Side-chain edits in a minibinder against a Streptomycetaceae DUF3263 protein

The starting design was a helical minibinder of 76 residues, set mainly by its second helix against the target, a DUF3263 domain-containing protein from Streptomycetaceae. All structures and binding effects described here were computed, not measured.

Target sequence: MTALPPNGPAGPDDSTPLTDRDRAVLAVERQSWAGPGAKERAIRERLGISPTRYYQLLNALLDDRRALEADPVTVNRLRRVREARRGRR

Starting design: MTREEIFKEVDRLADELGDENDLLIDAFEERLLEAISDEEDAAMTADNVLAAFEYFLDIDDTDEFPDFVKERIRSN

Modelled complex:
């Protein structure tokens, strides 16, 4: 009786490209919006998801090496925003 | 509540949700403060902040959020 080899480590998904949805999330963040209402409306129209789901996806993207490589300006800006709130706690 | 008290209440929500929701909480805070005037924030309670957040999570029509918040404040 032999144990099955373990599945590969659950590391980053380097071999899987960013999805079209992930890229659309980054594209929304690259844009300037007249206000948060306009941004939220665009999120529903372009991505078909709630703001809750959008920001959960965005938060995960900020820790994704593929997102950093694809759009380092956007990712690094948003990491600084996230760190600023954590520092205010 | 003062603006500072509102910020502290939002930070309490962020602590309960964990770091993975920091961007969601920032978006909520920005939208909340856009939706209310300085006079309205003075009348806001901690329960109003929580109700606004729960509505923000479930909202299907983002244009309804300011009216929801203002109605809750007026119902205090």
């Amino acid at each position: 009786m032999t144990a099955l080899p373990p599945n590969g480590p659950a590391g980053p998904d380097d071999s899987t490209p960013l999805t079209d949805r992930d890229r659309a999330v980054l594209a929304v963040e690259r844009q300037s919006w007249a206000g948060p209402g306009a941004k939220e409306r665009a999120i529903r129209e372009r991505l078909g998801i709630s703001p809750t789901r959008y920001y959960q996806l965005l938060n995960a993207l900020l820790d994704d090496r593929r997102a950093l490589e694809a759009d380092p300006v956007t990712v690094n800006r948003l990491r600084r925003v996230r760190e600023a709130r954590r520092g205010r706690r | 509540m003062t603006r500072e008290e509102i910020f502290k209440e939002v930070d309490r929500l962020a602590d309960e949700l964990g770091d993975e929701n920091d961007l969601l909480i920032d978006a909520f805070e920005e939208r909340l403060l856009e939706a209310i005037s300085d006079e309205e924030d003075a009348a806001m309670t901690a329960d109003n902040v929580l109700a606004a957040f729960e509505y923000f999570l479930d909202i299907d029509d983002t244009d309804e959020f300011p009216d929801f918040v203002k109605e809750r404040i007026r119902s205090n």

On helix 2, binder L23 lay against target L58, N59, L62 and R82, while binder L24 and A27 covered target Y55. To one side, binder D11, D15, D19, D22, D26 and E29 paired with a cluster of target arginines, R85, R86, R88 and R89. To the other, the far end of helix 2 met target P36 and E40, and helix 4 and the following loop reached target E40, R41, R44 and T52.

1. Variant F56->Y gave a gain in predicted affinity. On binder helix 4, the phenylalanine had only grazed target E40, whereas the tyrosine hydrogen-bonded to it and rested against both E40 and P51. The hydroxyl probably helped by giving the carboxylate a partner, although contacts also shifted elsewhere, including a new salt bridge from binder D61 to target R44. This became the working design.

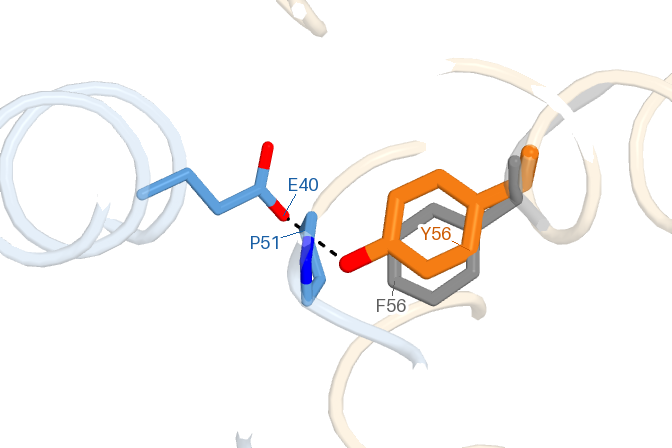
The F56->Y edit beside target E40 and P51, with the old side chain gray, the new one orange and target residues blue. The close-ups each come from a single predicted structure, whose polar contacts are dashed; only those that persist from model to model count as bonds in the text.

2. With Y56->R, the binder was predicted to bind the target far less readily. Arginine could in principle pair with target E40, but no reliable pose emerged. A flexible, charged chain was presumably a poor substitute for a ring lying against target P51, and the tyrosine stayed.

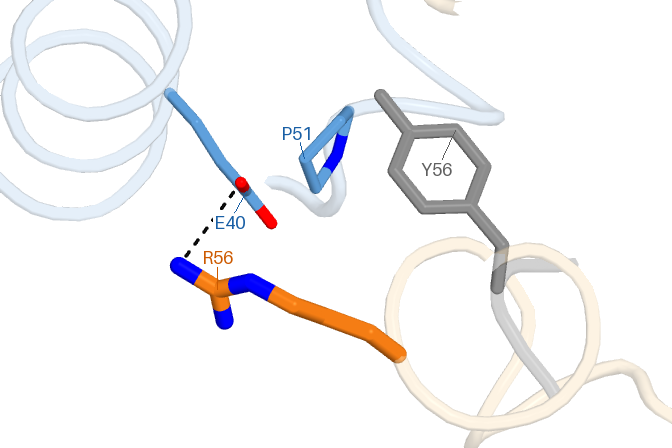
The Y56->R edit with target E40 and P51.

3. The D15->W variant outperformed the working design in predicted binding. The aspartate on binder helix 1 had formed a salt bridge with target R89, which the tryptophan only brushed. Binder D19 also lost its bridge to target R86, while binder L23 gained contact with target Y55. These changes did not readily explain the gain, but the edit was carried forward.

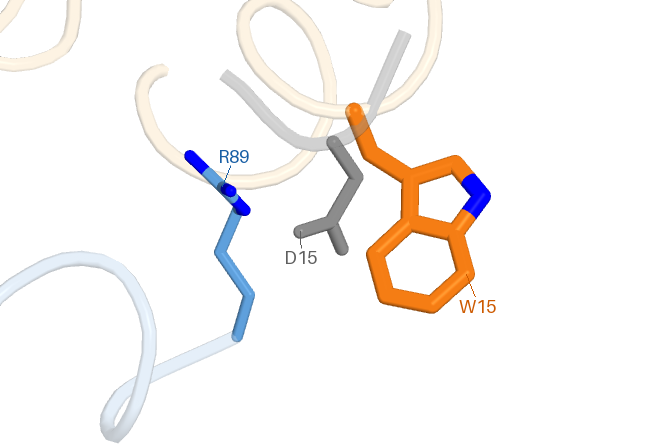
The D15->W edit with target R89.

4. I25->D seemed to hurt modelled binding severely. The isoleucine on binder helix 2 had leaned against target R85, and with aspartate the complex could not be placed with confidence. An acid might look attractive near arginines, but it removed nonpolar bulk and is a poor helix former, either of which could have mattered. The isoleucine was retained.

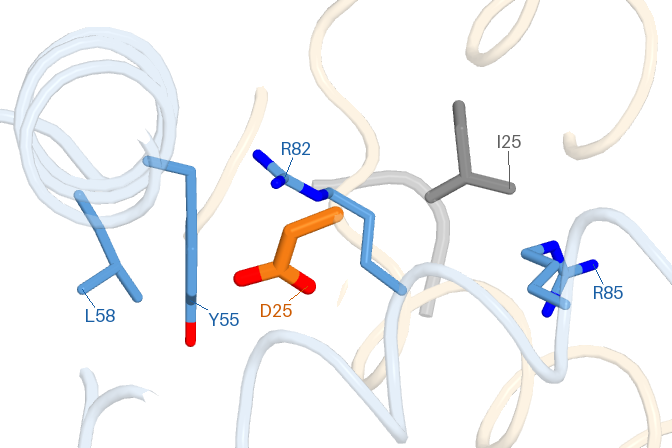
The I25->D edit laid onto the earlier design's pose, with target Y55, L58, R82 and R85.

5. What D19->V did to predicted binding was strengthen it. Neither residue at this binder loop position kept a steady hold on the target, and binder D63 lost a salt bridge to target R44, so the contacts left the gain unexplained. The valine joined the working design.

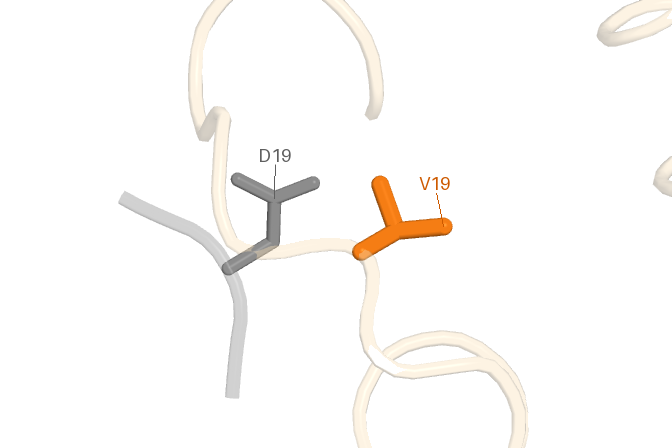
The D19->V edit, with no target residue near enough to draw.

6. Owing to Y56->H, the modelled complex weakened sharply. The tyrosine had engaged target E40 and P51, while the histidine variant had no trustworthy pose. Its smaller, more polar ring may have matched neither the reach of tyrosine nor the nonpolar face that tyrosine shares with phenylalanine. The edit was dropped.

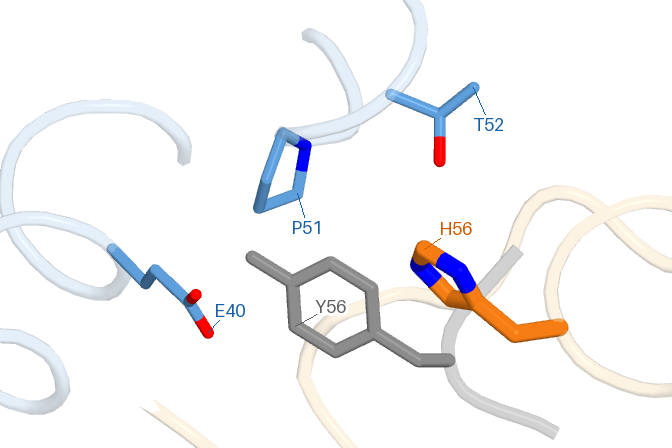
The Y56->H edit with target E40, P51 and T52.

7. Variant D22->G came out about level in predicted affinity. Near the start of binder helix 2, the aspartate had touched target R85 and formed salt bridges with R86 and R89. Glycine gave these up for a backbone hydrogen bond to R85, suggesting that the bridges were dispensable or their loss was offset. The working design kept D22.

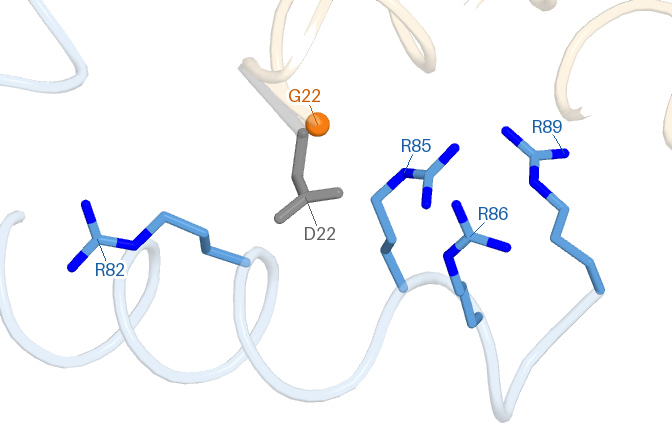
The D22->G edit with target R82, R85, R86 and R89.

8. Carrying N21->L, the binder was expected to bind much less readily. The asparagine, in the loop before helix 2, had hydrogen-bonded to the backbone of target Y55 and nestled against Y55 and N59. Leucine gave no dependable pose, plausibly because its side chain, though similar in size, cannot make that bond. The asparagine stayed.

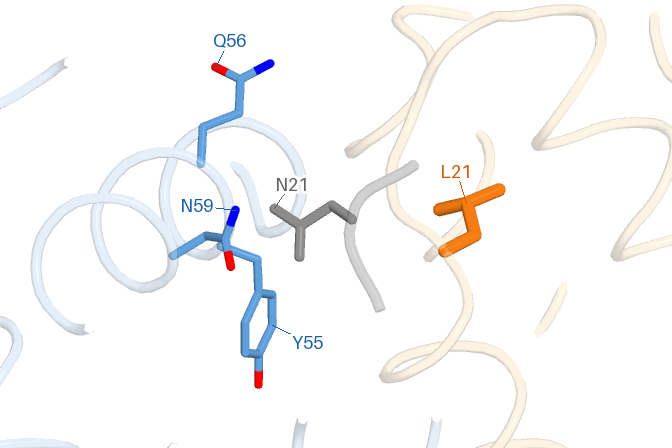
The N21->L edit laid onto the earlier design's pose, with target Y55, Q56 and N59.

9. The F7->K variant's computed binding surpassed that of the working design. The phenylalanine on binder helix 1 had made no lasting target contact, and the lysine only skimmed target R85 and R88, while binder I25 picked up target R89. Lysine has no obvious attraction to arginines, so the benefit was probably indirect. The edit was kept.

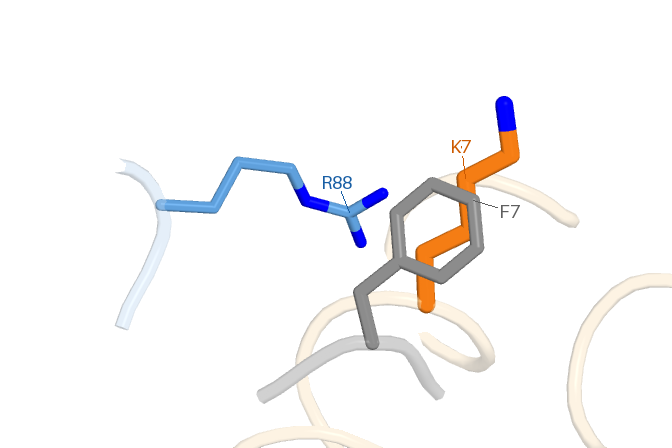
The F7->K edit with target R88.

10. K7->E seemed neutral for predicted binding. Glutamate, like lysine, hardly reached target R85 and R88. Since reversing the charge mattered so little, the earlier gain may have come from replacing phenylalanine with something polar. The lysine remained.

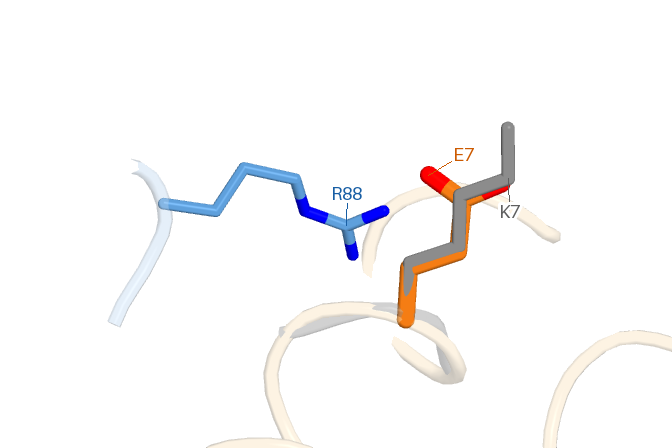
The K7->E edit with target R88.

11. E34->D left predicted binding much as it was. At the far end of binder helix 2, the shorter acid still met target P36 but lost the hydrogen bond to the backbone of target G37, which apparently contributed little. The edit was not adopted from this variant.

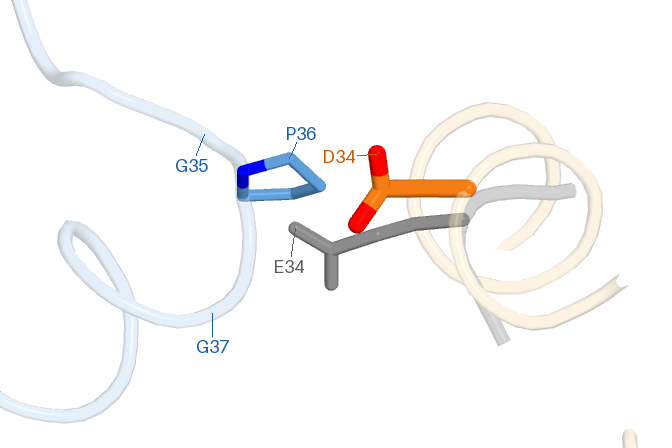
The E34->D edit with target G35, P36 and G37.

12. With E34->D and D41->A together, the modelled complex strengthened. Binder D34 again rested on target P36, position 41 on binder helix 3 had no steady target contact before or after, and binder L23 traded target Y55 for N59. Because E34->D alone had been neutral, the gain probably depended on D41->A, perhaps through alanine's preference for helices. Both edits entered the working design.

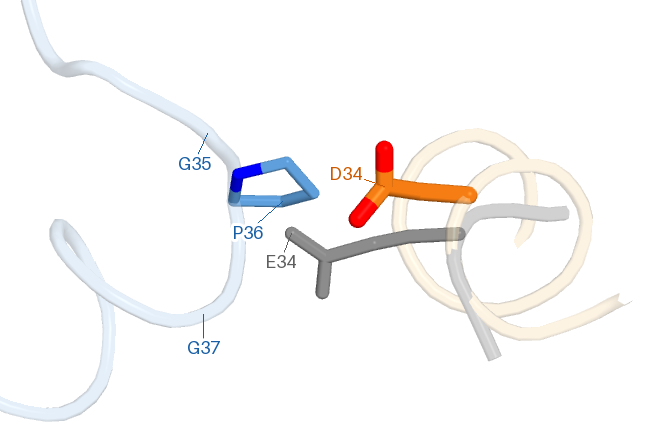
The E34->D edit of this pair, with target G35, P36 and G37.

13. Variant D22->E showed near parity in predicted affinity. The longer acid still lay along target R82, R85 and R86, keeping the salt bridge to R86 but not that to R89. Together with the glycine result, this suggested a tolerant position. The aspartate stayed.

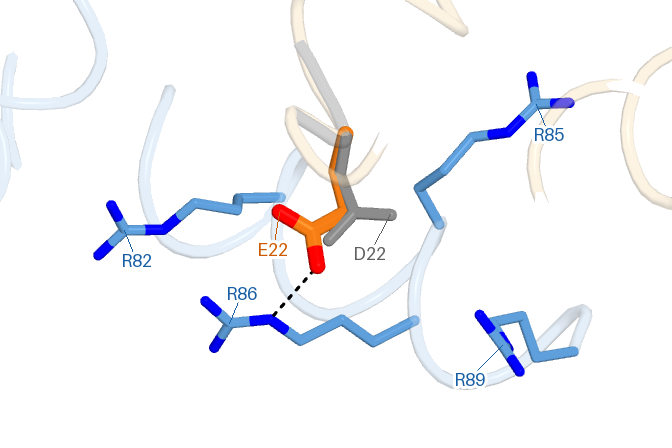
The D22->E edit with target R82, R85, R86 and R89.

14. Given L24->I and T62->S, the binder was predicted to bind about as before. Isoleucine on helix 2 covered target T52 and Y55 as leucine had. Serine, in the loop after helix 4, kept the hydrogen bond to target E40 and the contact with P51, though it no longer packed against E40. Both swaps preserved the basic chemistry, and neither was carried forward.

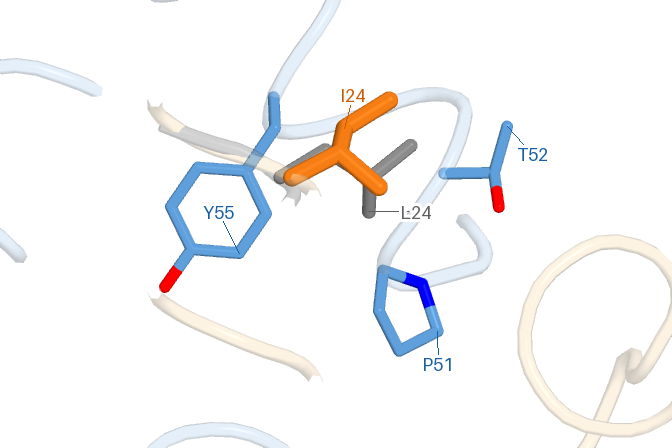
The L24->I edit with target P51, T52 and Y55.

15. The D26->E variant's computed binding paralleled that of the working design. Either acid, in the middle of binder helix 2, lay against target R85 and formed a salt bridge with it, the flexible arginine presumably absorbing the difference in length. The aspartate was retained.

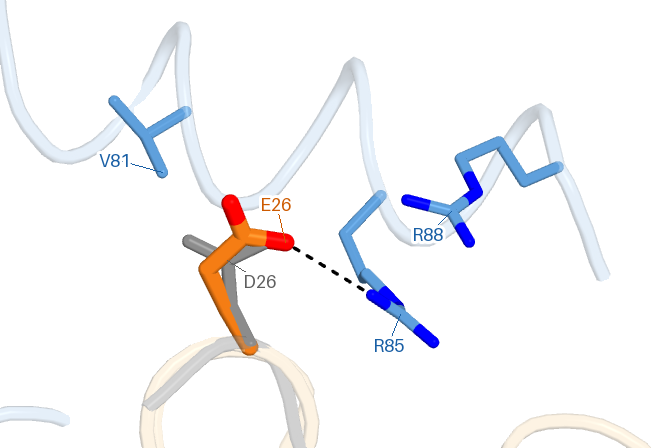
The D26->E edit with target V81, R85 and R88.

16. E30->I seemed to make little difference to modelled binding. Both side chains reached from binder helix 2 to target P36, consistent with a contact that needed carbon surface more than charge. Binder N21 lost its packing with target Y55, and binder D63 its bridge to target R44, at no evident net cost. The glutamate stayed.

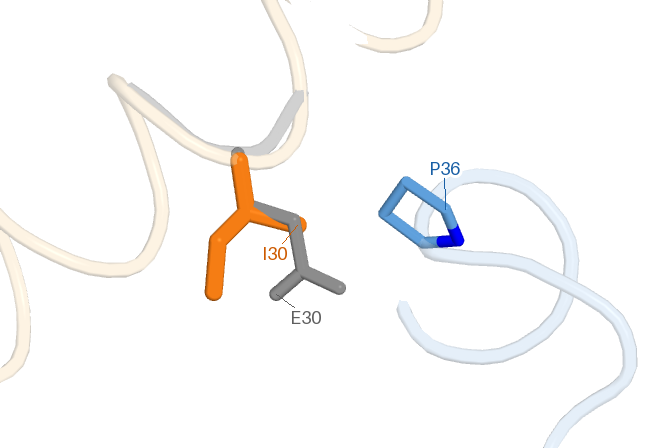
The E30->I edit with target P36.

The best design overall was variant 12, carrying F7->K, D15->W, D19->V, E34->D, D41->A and F56->Y. Its predicted binding was far better than that of the start, and its interface was modelled with confidence.

Final design: MTREEIKKEVDRLAWELGVENDLLIDAFEERLLDAISDEEAAAMTADNVLAAFEYYLDIDDTDEFPDFVKERIRSN

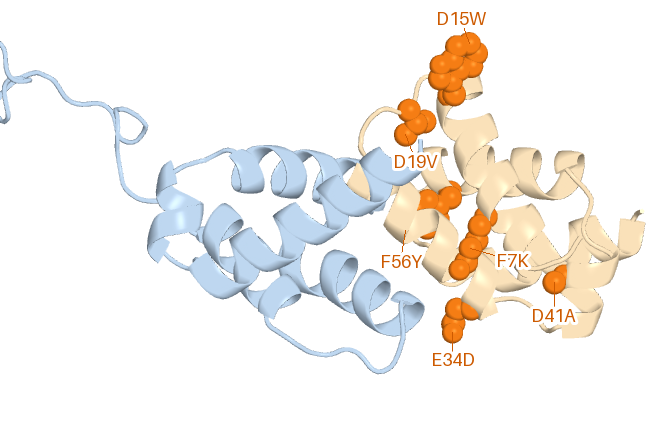
The whole final complex, with the target pale blue, the binder pale orange and side chains that differ from the start as orange spheres.

The predictions favored a binder with a nonpolar center on helix 2: L23 against target L58 and L62, L24 and A27 over target Y55, and isoleucine kept at 25. On one flank they favored asparagine at binder 21, bonded to the backbone of target Y55, and on the other tyrosine at binder 56, meeting target E40 and P51. Around these, binder D11, D22, D26 and E29 faced the target's arginine cluster, binder D61 and D63 met target R44, and binder R31 paired with target E40.

Binder positions 22, 26, 30 and 34 tolerated the substitutions tried. At or beyond the edge of the interface, the predictions preferred a polar residue at 7, tryptophan at 15, valine at 19 and probably alanine at 41, for reasons the contacts did not settle. What they argued most strongly against was leucine at 21, aspartate at 25, and arginine or histidine at 56, even where a nearby target charge seemed to invite the change.